# A nanobody against Clostridium single-stranded DNA-binding protein

The surface our nanobody covers is a patch of beta strands, with an exposed phenylalanine and neighbouring loops rich in charged residues. It belongs to the single-stranded DNA-binding protein of Clostridium.

Here is the target: MNNVSLIGRITRDLELKDFNDGKGFYTKFTLAINRIQRKDSQPEADFINVLVWNTLAETMCKYLGKGSQIGLTGRLCSSSYIDKDGNKKYSMEVVAEDFKFLDKKKEIV

And here is the starting nanobody: EVQLVESGGGLVQAGGSLRLSCVASGIPVSEDILAWYRQPPGNERDWVATIFEDYINYADSVKGRFTVSRDNAKNTLYLQMNSLEPEDTATYYCWDRTNNIWGQGTLVTVSS

Co-folded model of the target and the binder:
């Protein structure tokens, strides 16, 4: 079982990137998640890298941007890359599987 | 060309203060997630502080002694370091996490 649930705010405008000669899409962004703060403390947040693929990425880039508050579910995934000095490095990302708008409008049904 | 350049490092006695600057050129950084890291001699790079909008996180080892700020008009990130201890001796780096750009570092040496 690999499941992550986050509530946070998108920290920059989203860019839709393509790959595989335009046959696939992705976007990456950092989600800011408020920490519980004591009175009188400077506000603090966790900054979580998010990767989104294909149709979900297209949808998120179309409707979301900097400052959007969302609920997000996904998987915690690791990846590796070779840095400019030839060293293998690892990073952790949340790969999004679903999201919900949490800002602005609450429709009463 | 996009770059970050740190300055303000030097030799200071324990209990002293220094103010580091990180000037960004080639891109604006006013809306970015920015951080200070430090690398003590012979050790790995350690996180010091992060700033994004009104959010500021500090490592426990510097909380209360170090203050992060920025001047958006000068595209500059600052680190005010007070009550310096020999253990604060390190090369200090700024990092634009949003664009994944590191500065070259500035050396701070704290003598007892």
């Amino acid at each position: 079982m690999n499941n992550v649930s986050l509530i946070g705010r998108i920290t920059r405008d989203l860019e839709l990137k393509d790959f595989n000669d335009g046959k696939g899409f992705y976007t990456k962004f950092t989600l800011a998640i408020n920490r519980i703060q004591r009175k009188d403390s400077q506000p603090e947040a966790d900054f979580i890298n998010v990767l989104v693929w294909n149709t979900l990425a297209e949808t998120m880039c179309k409707y979301l941007g900097k400052g959007s508050q969302i609920g997000l579910t996904g998987r915690l995934c690791s990846s590796s890359y070779i840095d400019k000095d030839g060293n293998k490095k690892y990073s952790m990302e949340v790969v999004a599987e679903d999201f919900k708008f949490l800002d602005k409008k609450k429709e009463i049904v | 060309e996009v770059q970050l350049v740190e300055s303000g490092g030097g030799l200071v006695q324990a209990g002293g203060s220094l103010r580091l600057s990180c000037v960004a050129s080639g891109i604006p950084v006013s809306e970015d997630i920015l951080a200070w890291y430090r690398q003590p001699p012979g050790n790995e790079r350690d996180w010091v502080a992060t700033i994004f909008e009104d959010y500021i996180n500090y490592a426990d080892s510097v909380k209360g002694r170090f203050t992060v700020s920025r001047d958006n008009a000068k595209n500059t990130l600052y680190l005010q370091m007070n009550s310096l201890e020999p253990e604060d001796t390190a090369t200090y780096y700024c990092w634009d996490r949003t664009n994944n750009i590191w500065g070259q570092g500035t050396l701070v040496t704290v003598s007892s």

Numbering runs sequentially along each chain, without an antibody scheme. Every structure and binding change here is a computational prediction, not an observation. Each trial mutates the binder's parent sequence, meaning the best design so far, in its recognition loops: CDR1, CDR2 and CDR3.

## CDR2 and its CDR1 neighbours

We begin in CDR2 with Asn57 to Lys and Tyr58 to Pro, and the modelled interface deteriorates sharply. In the parent, Asn57 rests against target Glu44 and hydrogen-bonds to the backbone of target Ala45, while Tyr58 only grazes that glutamate. The variant cannot be placed reliably, so a lost hydrogen bond or a proline-distorted backbone is only a possible explanation.

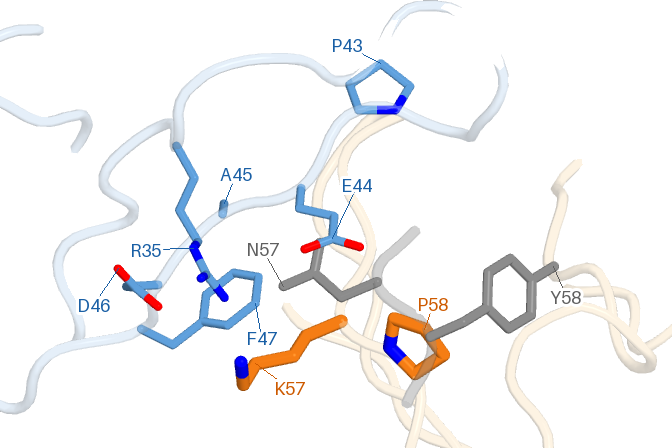
Asn57 to Lys and Tyr58 to Pro near target Glu44 and Ala45, with old side chains gray, new ones orange and target residues blue. Dashes in these pictures mark polar contacts in a single prediction; only those that persist from model to model count as bonds in the text.

Trial 2, Glu53 to Tyr with Tyr58 to Leu, greatly underperforms in silico. It removes the charge behind Glu53's salt bridge to target Arg9, but no dependable binding geometry emerges to show which mutation matters.

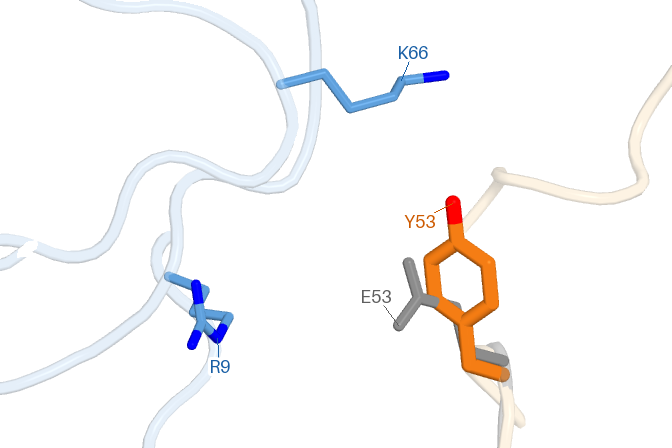
Glu53 to Tyr, near target Arg9 and Lys66.

Next, Phe52 to Leu with Asp54 to Asn is predicted to impair binding severely. The parent's Phe52 lies against target Thr11 and Phe47, and Asp54's backbone bonds to target Gln42. The new placement is uncertain; perhaps leucine cannot replace the ring's broad face.

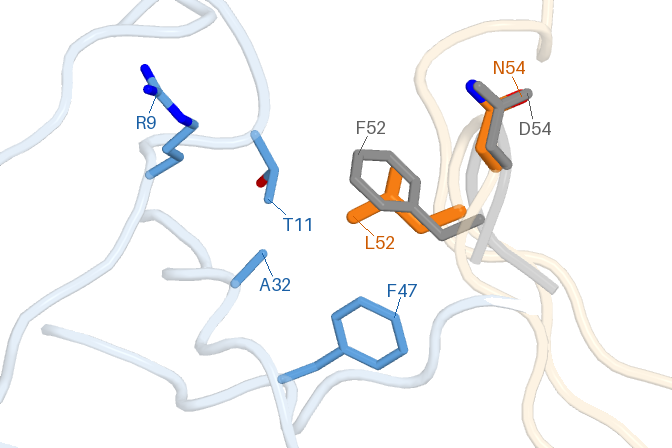
Phe52 to Leu and Asp54 to Asn, with target Thr11 and Phe47.

With Tyr55 to Asn and Asn57 to Tyr, trial 4 also underperforms badly in silico. Tyr55 normally hydrogen-bonds to target Asn34 and covers target Pro43, Glu44 and Ala45. The swap yields no trustworthy complex, suggesting that ring and amide each need their own position.

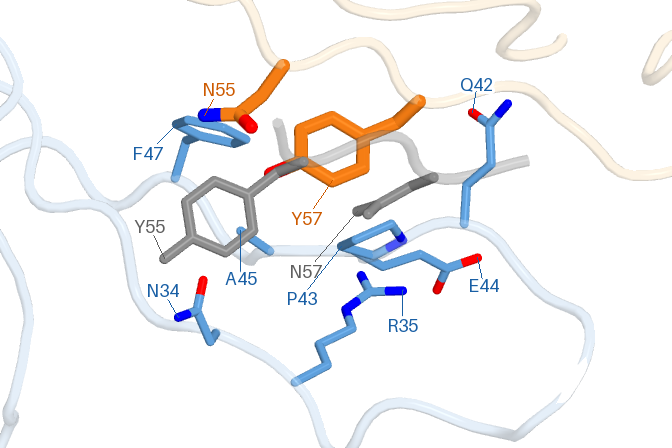
Tyr55 to Asn and Asn57 to Tyr, with target Asn34 and Ala45.

Trial 5 changes Phe52 to Pro and Asn57 to Asp, and the modelled interface deteriorates drastically. The new contacts are unresolved, but losing the ring beside target Phe47 and adding negative charge beside target Glu44 could both hurt.

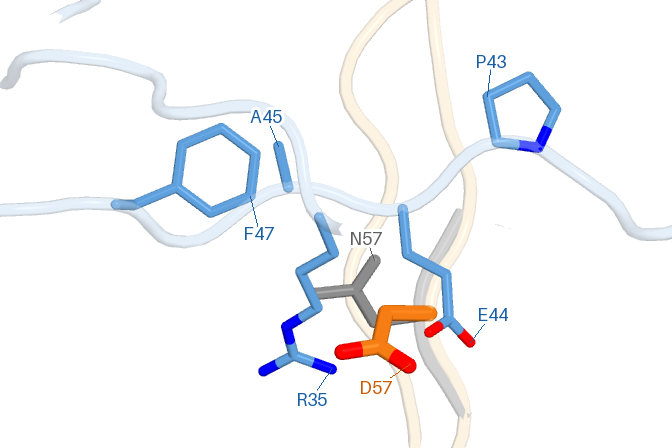
Asn57 to Asp, overlaid on the parent's pose near target Glu44 and Ala45.

Thr50 to Ser with Asp54 to Leu is predicted to impair binding, though less severely. Thr50's contact with target Phe47 dwindles, plausibly because serine lacks its methyl group. Position 54 loses its backbone bond to target Gln42 and merely brushes target Pro43. A new salt bridge from binder Glu44 to target Lys89 apparently does not compensate.

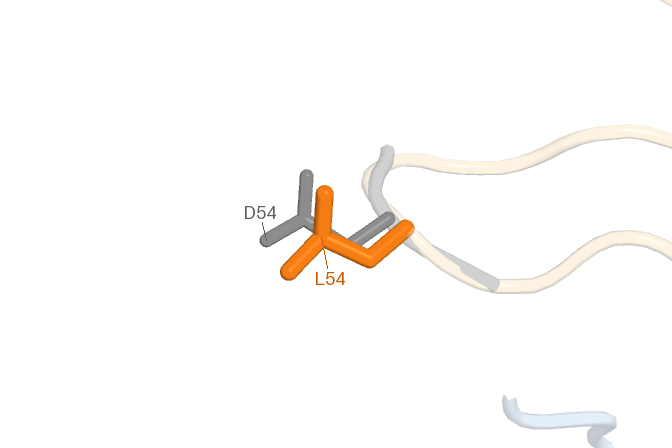
A close view of Asp54 to Leu.

Trial 7 combines Ile33 to Arg in CDR1 with Asp54 to Lys and Asn57 to Thr, and heavily underperforms in silico. Ile33 nestles against target Thr11, Thr30 and Phe47, where burying a charge would probably be costly. With three mutations and no reliable placement, that remains an inference.

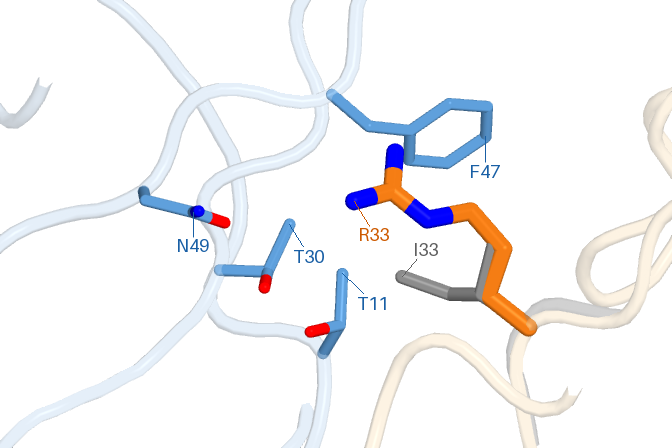
Ile33 to Arg, overlaid on the parent's pose near target Thr30 and Phe47.

Glu31 to Asp in CDR1, with Ile56 to Asn in CDR2, leaves predicted binding about the same. The parent's Glu31 forms a salt bridge with target Lys66, while Ile56 touches target Gln42 and pairs backbone to backbone with target Pro43. The binder shifts and neither replacement holds a steady contact, so these contacts do not explain the tie. We keep the parent sequence.

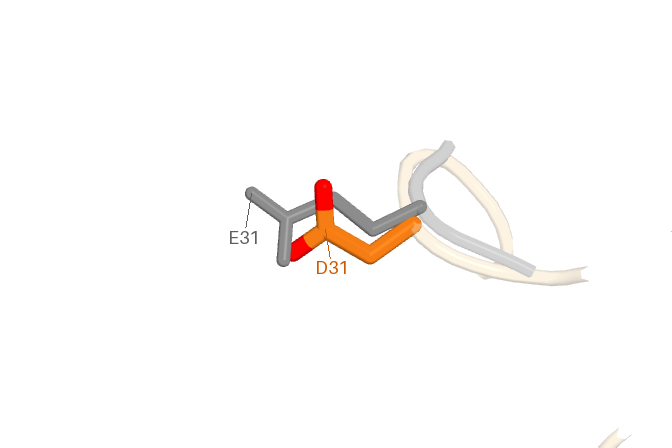
Glu31 to Asp, with the parent overlaid on the new pose.

In trial 9, Glu53 to Asp, Tyr55 to Pro and Ile56 to His are predicted to impair binding greatly. No convincing complex results. Proline removes the ring and hydroxyl that meet target Asn34, and the shorter aspartate may fall short of target Arg9.

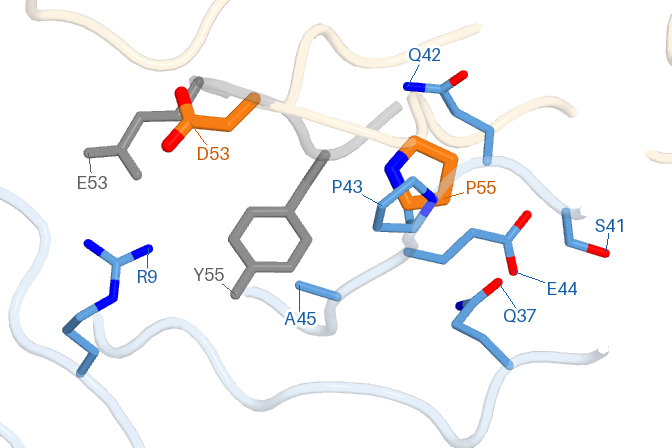
Tyr55 to Pro and Glu53 to Asp, overlaid on the parent's pose near target Arg9 and Pro43.

## CDR3 and the surface around target Phe47

Trial 10 changes Arg97 to His and Thr98 to Tyr in CDR3, and the modelled interface improves. Arg97 lies against target Phe47 and hydrogen-bonds to its backbone and to target Asn49; His97 bonds to target Thr30 and Asn49. Thr98 engages only target Arg12, through packing and a backbone hydrogen bond. Tyr98 gives up that bond but spreads across target Arg12, Phe29 and Thr30, hydrogen-bonding to target Thr11 and the Thr30 backbone.

A broad ring with a polar tip seems well suited to this mixed surface, although we cannot separate the two mutations. Both enter the parent sequence.

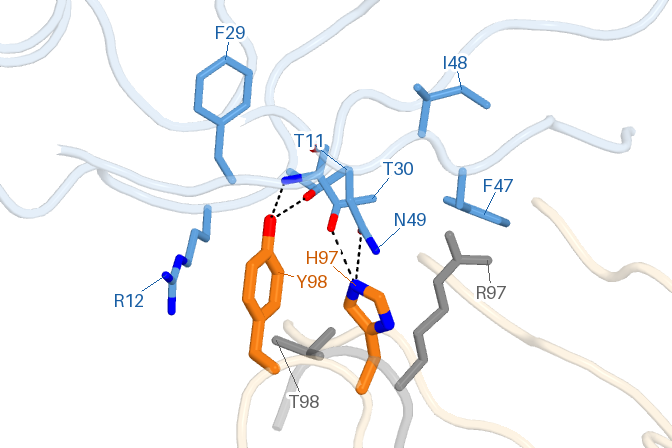
Arg97 to His and Thr98 to Tyr, with target Arg12, Phe29, Thr30 and Asn49.

Against this new parent, Thr50 to His, Asp54 to Gln and Asn57 to Gln together greatly underperform in silico. Gln57 preserves asparagine's contacts, but His50 loses target Phe47, and Gln54 trades the bond to target Gln42 for contact with target Pro43. Those losses may outweigh a new salt bridge between binder Asp32 and target Arg12.

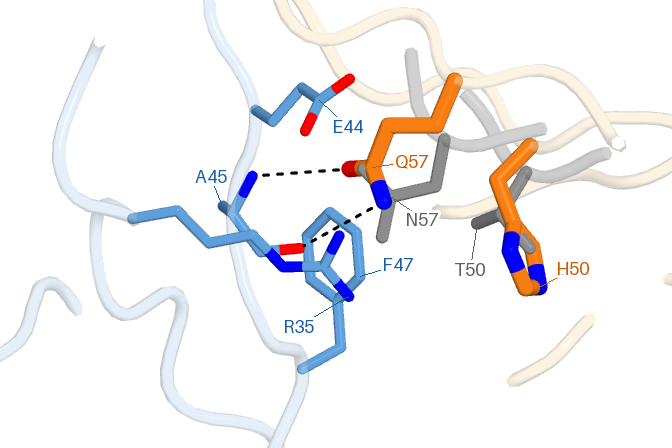
Asn57 to Gln and Thr50 to His, with target Ala45 and Phe47.

Trial 12 brings Phe52 to Asp, Tyr55 to His and Tyr98 to Ser, and the modelled interface deteriorates severely. In this parent, Phe52 touches target Ala32 and Lys66 as well as Thr11 and Phe47. The variant has no well-defined position, plausibly because three large aromatic side chains shrink at once.

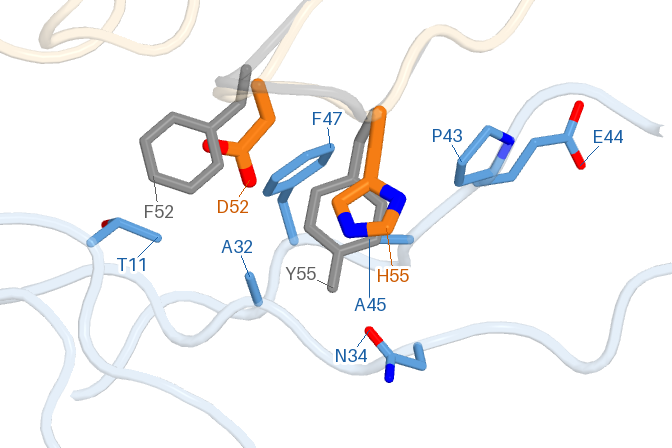
Tyr55 to His and Phe52 to Asp, overlaid on the parent's pose near target Asn34 and Phe47.

Pro28 to Ile in CDR1, with His97 to Arg and Tyr98 to Asn, is predicted to impair binding strongly. Position 28 makes no lasting contact either way, and Asn98 keeps none of tyrosine's. The binder sits differently, with Arg97 bonding to the backbone of target Ala45 but approaching target Arg35, a likely source of repulsion.

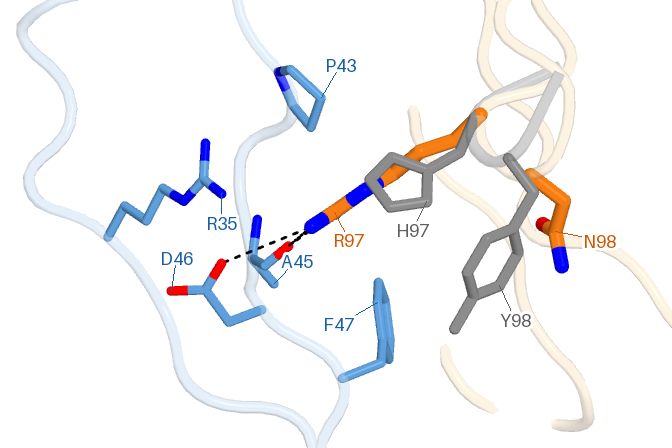
His97 to Arg and Tyr98 to Asn near target Arg35 and Ala45, with the parent overlaid on the new pose.

Trial 14, Ile33 to Leu with Thr50 to Asn, underperforms in silico by a wide margin. Both positions still touch target Phe47, yet Leu33 loses target Thr11 and Thr30, and binder Tyr98 loses target Phe29. Leucine and isoleucine are isomers, so branching may matter here, though Asn50 could share the blame.

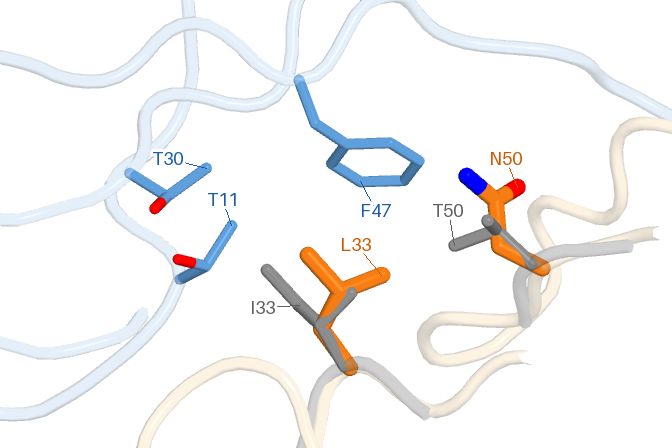
Ile33 to Leu and Thr50 to Asn, with target Thr11, Thr30 and Phe47.

With Thr50 to Ser and Tyr98 to Trp, the modelled interface deteriorates sharply. Serine again scarcely reaches target Phe47. Trp98 still covers target Arg12 and Phe29 but loses target Thr30 and both of tyrosine's hydrogen bonds, suggesting that aromatic bulk is not enough. Binder Asp32 gains a salt bridge to target Arg12 and binder His97 settles against target Thr30, without rescuing the design.

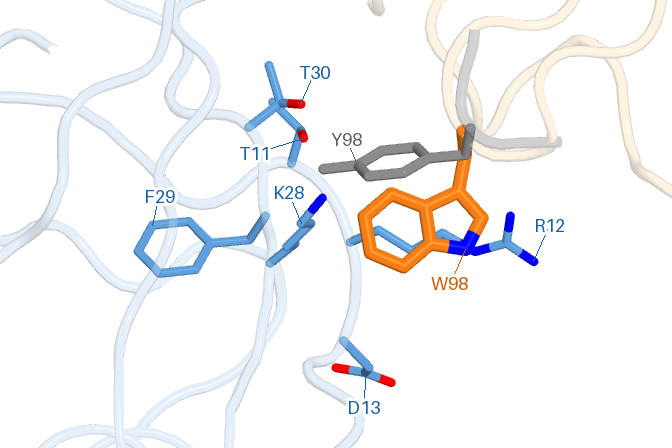
Tyr98 to Trp, with target Thr11, Arg12, Phe29 and Thr30.

## Around the target loops at Pro43 and Lys66

Trial 16, Asp54 to Glu with Ile56 to Val, roughly matches the parent in silico. Glu54 exchanges the backbone bond to target Gln42 for contact with target Pro43. Val56 retains isoleucine's contacts with both, as seems reasonable for a similar side chain on the same backbone. The parent sequence stays.

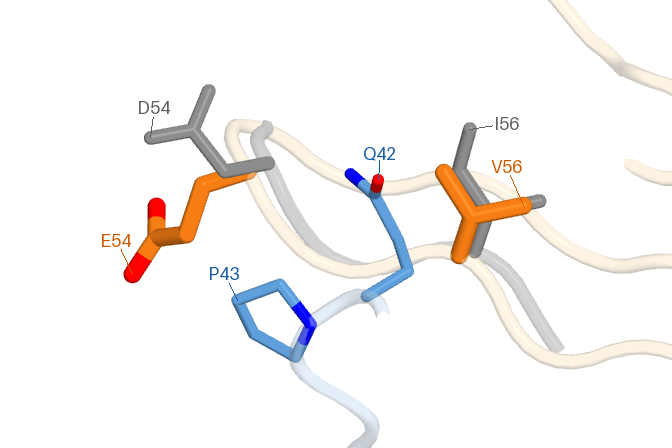
Ile56 to Val and Asp54 to Glu, with target Gln42 and Pro43.

Now take Glu31 to Gly, Ile56 to Leu and Tyr58 to Lys, which outperform the parent in silico. Position 31 keeps the backbone hydrogen bond that this parent makes to target Lys66. Leu56 preserves the contacts with target Gln42 and Pro43, and Lys58, like tyrosine, only skims target Glu44. A positive charge near that glutamate might help, but the contacts do not explain the gain. All three mutations carry forward.

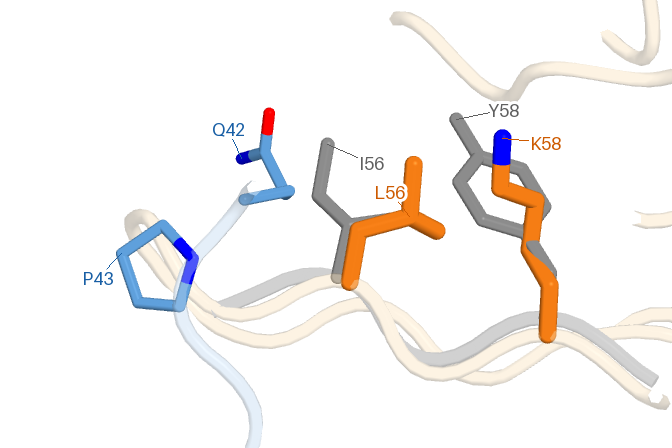
Ile56 to Leu and Tyr58 to Lys, with target Gln42 and Pro43.

In trial 18, Gly31 to Asn, Phe52 to Leu and Tyr55 to Gln are predicted to impair binding severely. The complex is too uncertain to tell whether the bond to target Lys66 survives. Losing the rings against target Phe47 and Pro43 is a plausible cause.

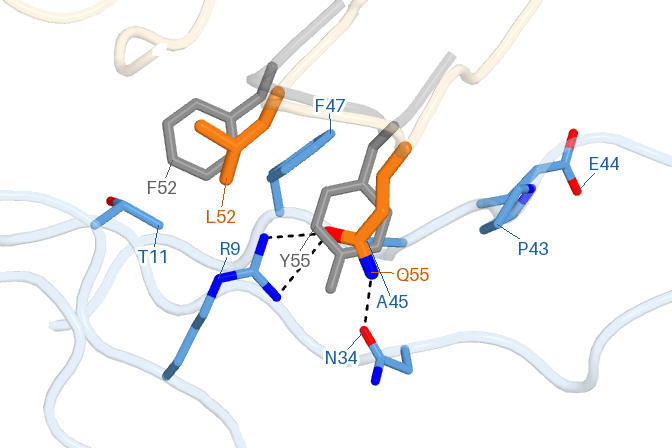
Tyr55 to Gln and Phe52 to Leu, with target Asn34, Pro43 and Phe47.

Trial 19 combines Phe52 to Pro, Leu56 to Ile and His97 to Arg, and the modelled interface deteriorates greatly. It replaces the histidine bonded to target Thr30 and Asn49, and gives no reliable arrangement. Since Ile56 and Arg97 both fit the starting complex, suspicion falls mainly on proline displacing the ring beside target Phe47.

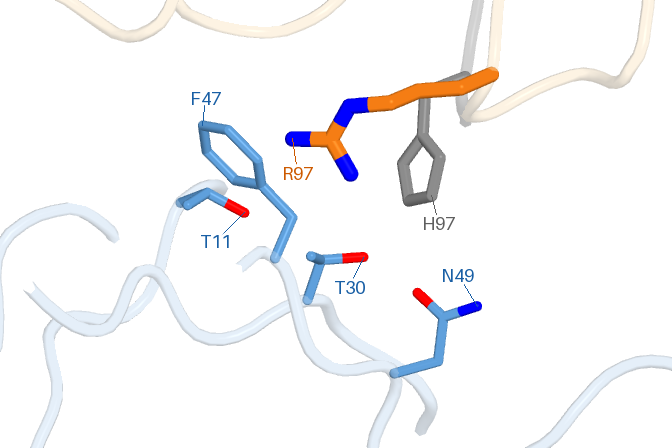
His97 to Arg, overlaid on the parent's pose near target Thr30 and Asn49.

## The whole interface

The best design comes from trial 17 and carries Gly31, Leu56, Lys58, His97 and Tyr98. It far outperforms the starting nanobody in silico, and its confidently predicted interface includes a salt bridge from binder framework Lys63 to target Glu44.

Its sequence is: EVQLVESGGGLVQAGGSLRLSCVASGIPVSGDILAWYRQPPGNERDWVATIFEDYLNKADSVKGRFTVSRDNAKNTLYLQMNSLEPEDTATYYCWDHYNNIWGQGTLVTVSS

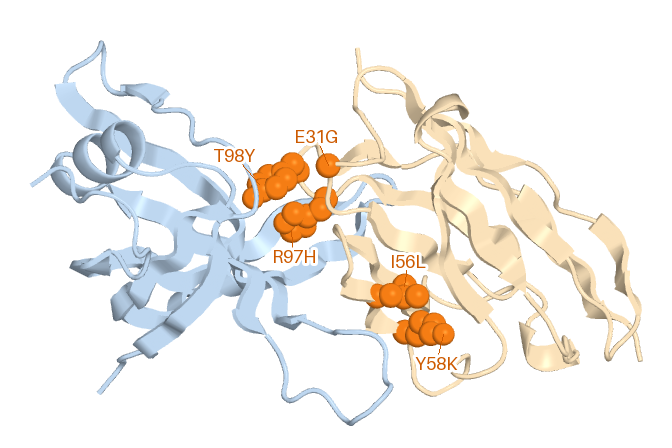
The final complex, with the target pale blue, the binder pale orange and side chains that differ from the start as orange spheres.

So what does this target want? The predictions favor close packing around target Phe47, supplied by the binder's beta-branched Ile33 and Thr50 and aromatic Phe52. Along target Gln42 to Ala45, they favor tyrosine at binder position 55, an aliphatic residue at 56 and an amide at 57. In CDR3, they favor His97 with Tyr98, rings that also hydrogen-bond around target Thr30.

Binder positions 31, 54 and 56 bond through their backbones and appear more tolerant. The predictions argue against losing the aromatics at 52, 55 or 98, introducing proline into CDR2, or putting charge into the cluster around target Phe47. Because every trial changes several residues, each of these preferences remains an inference.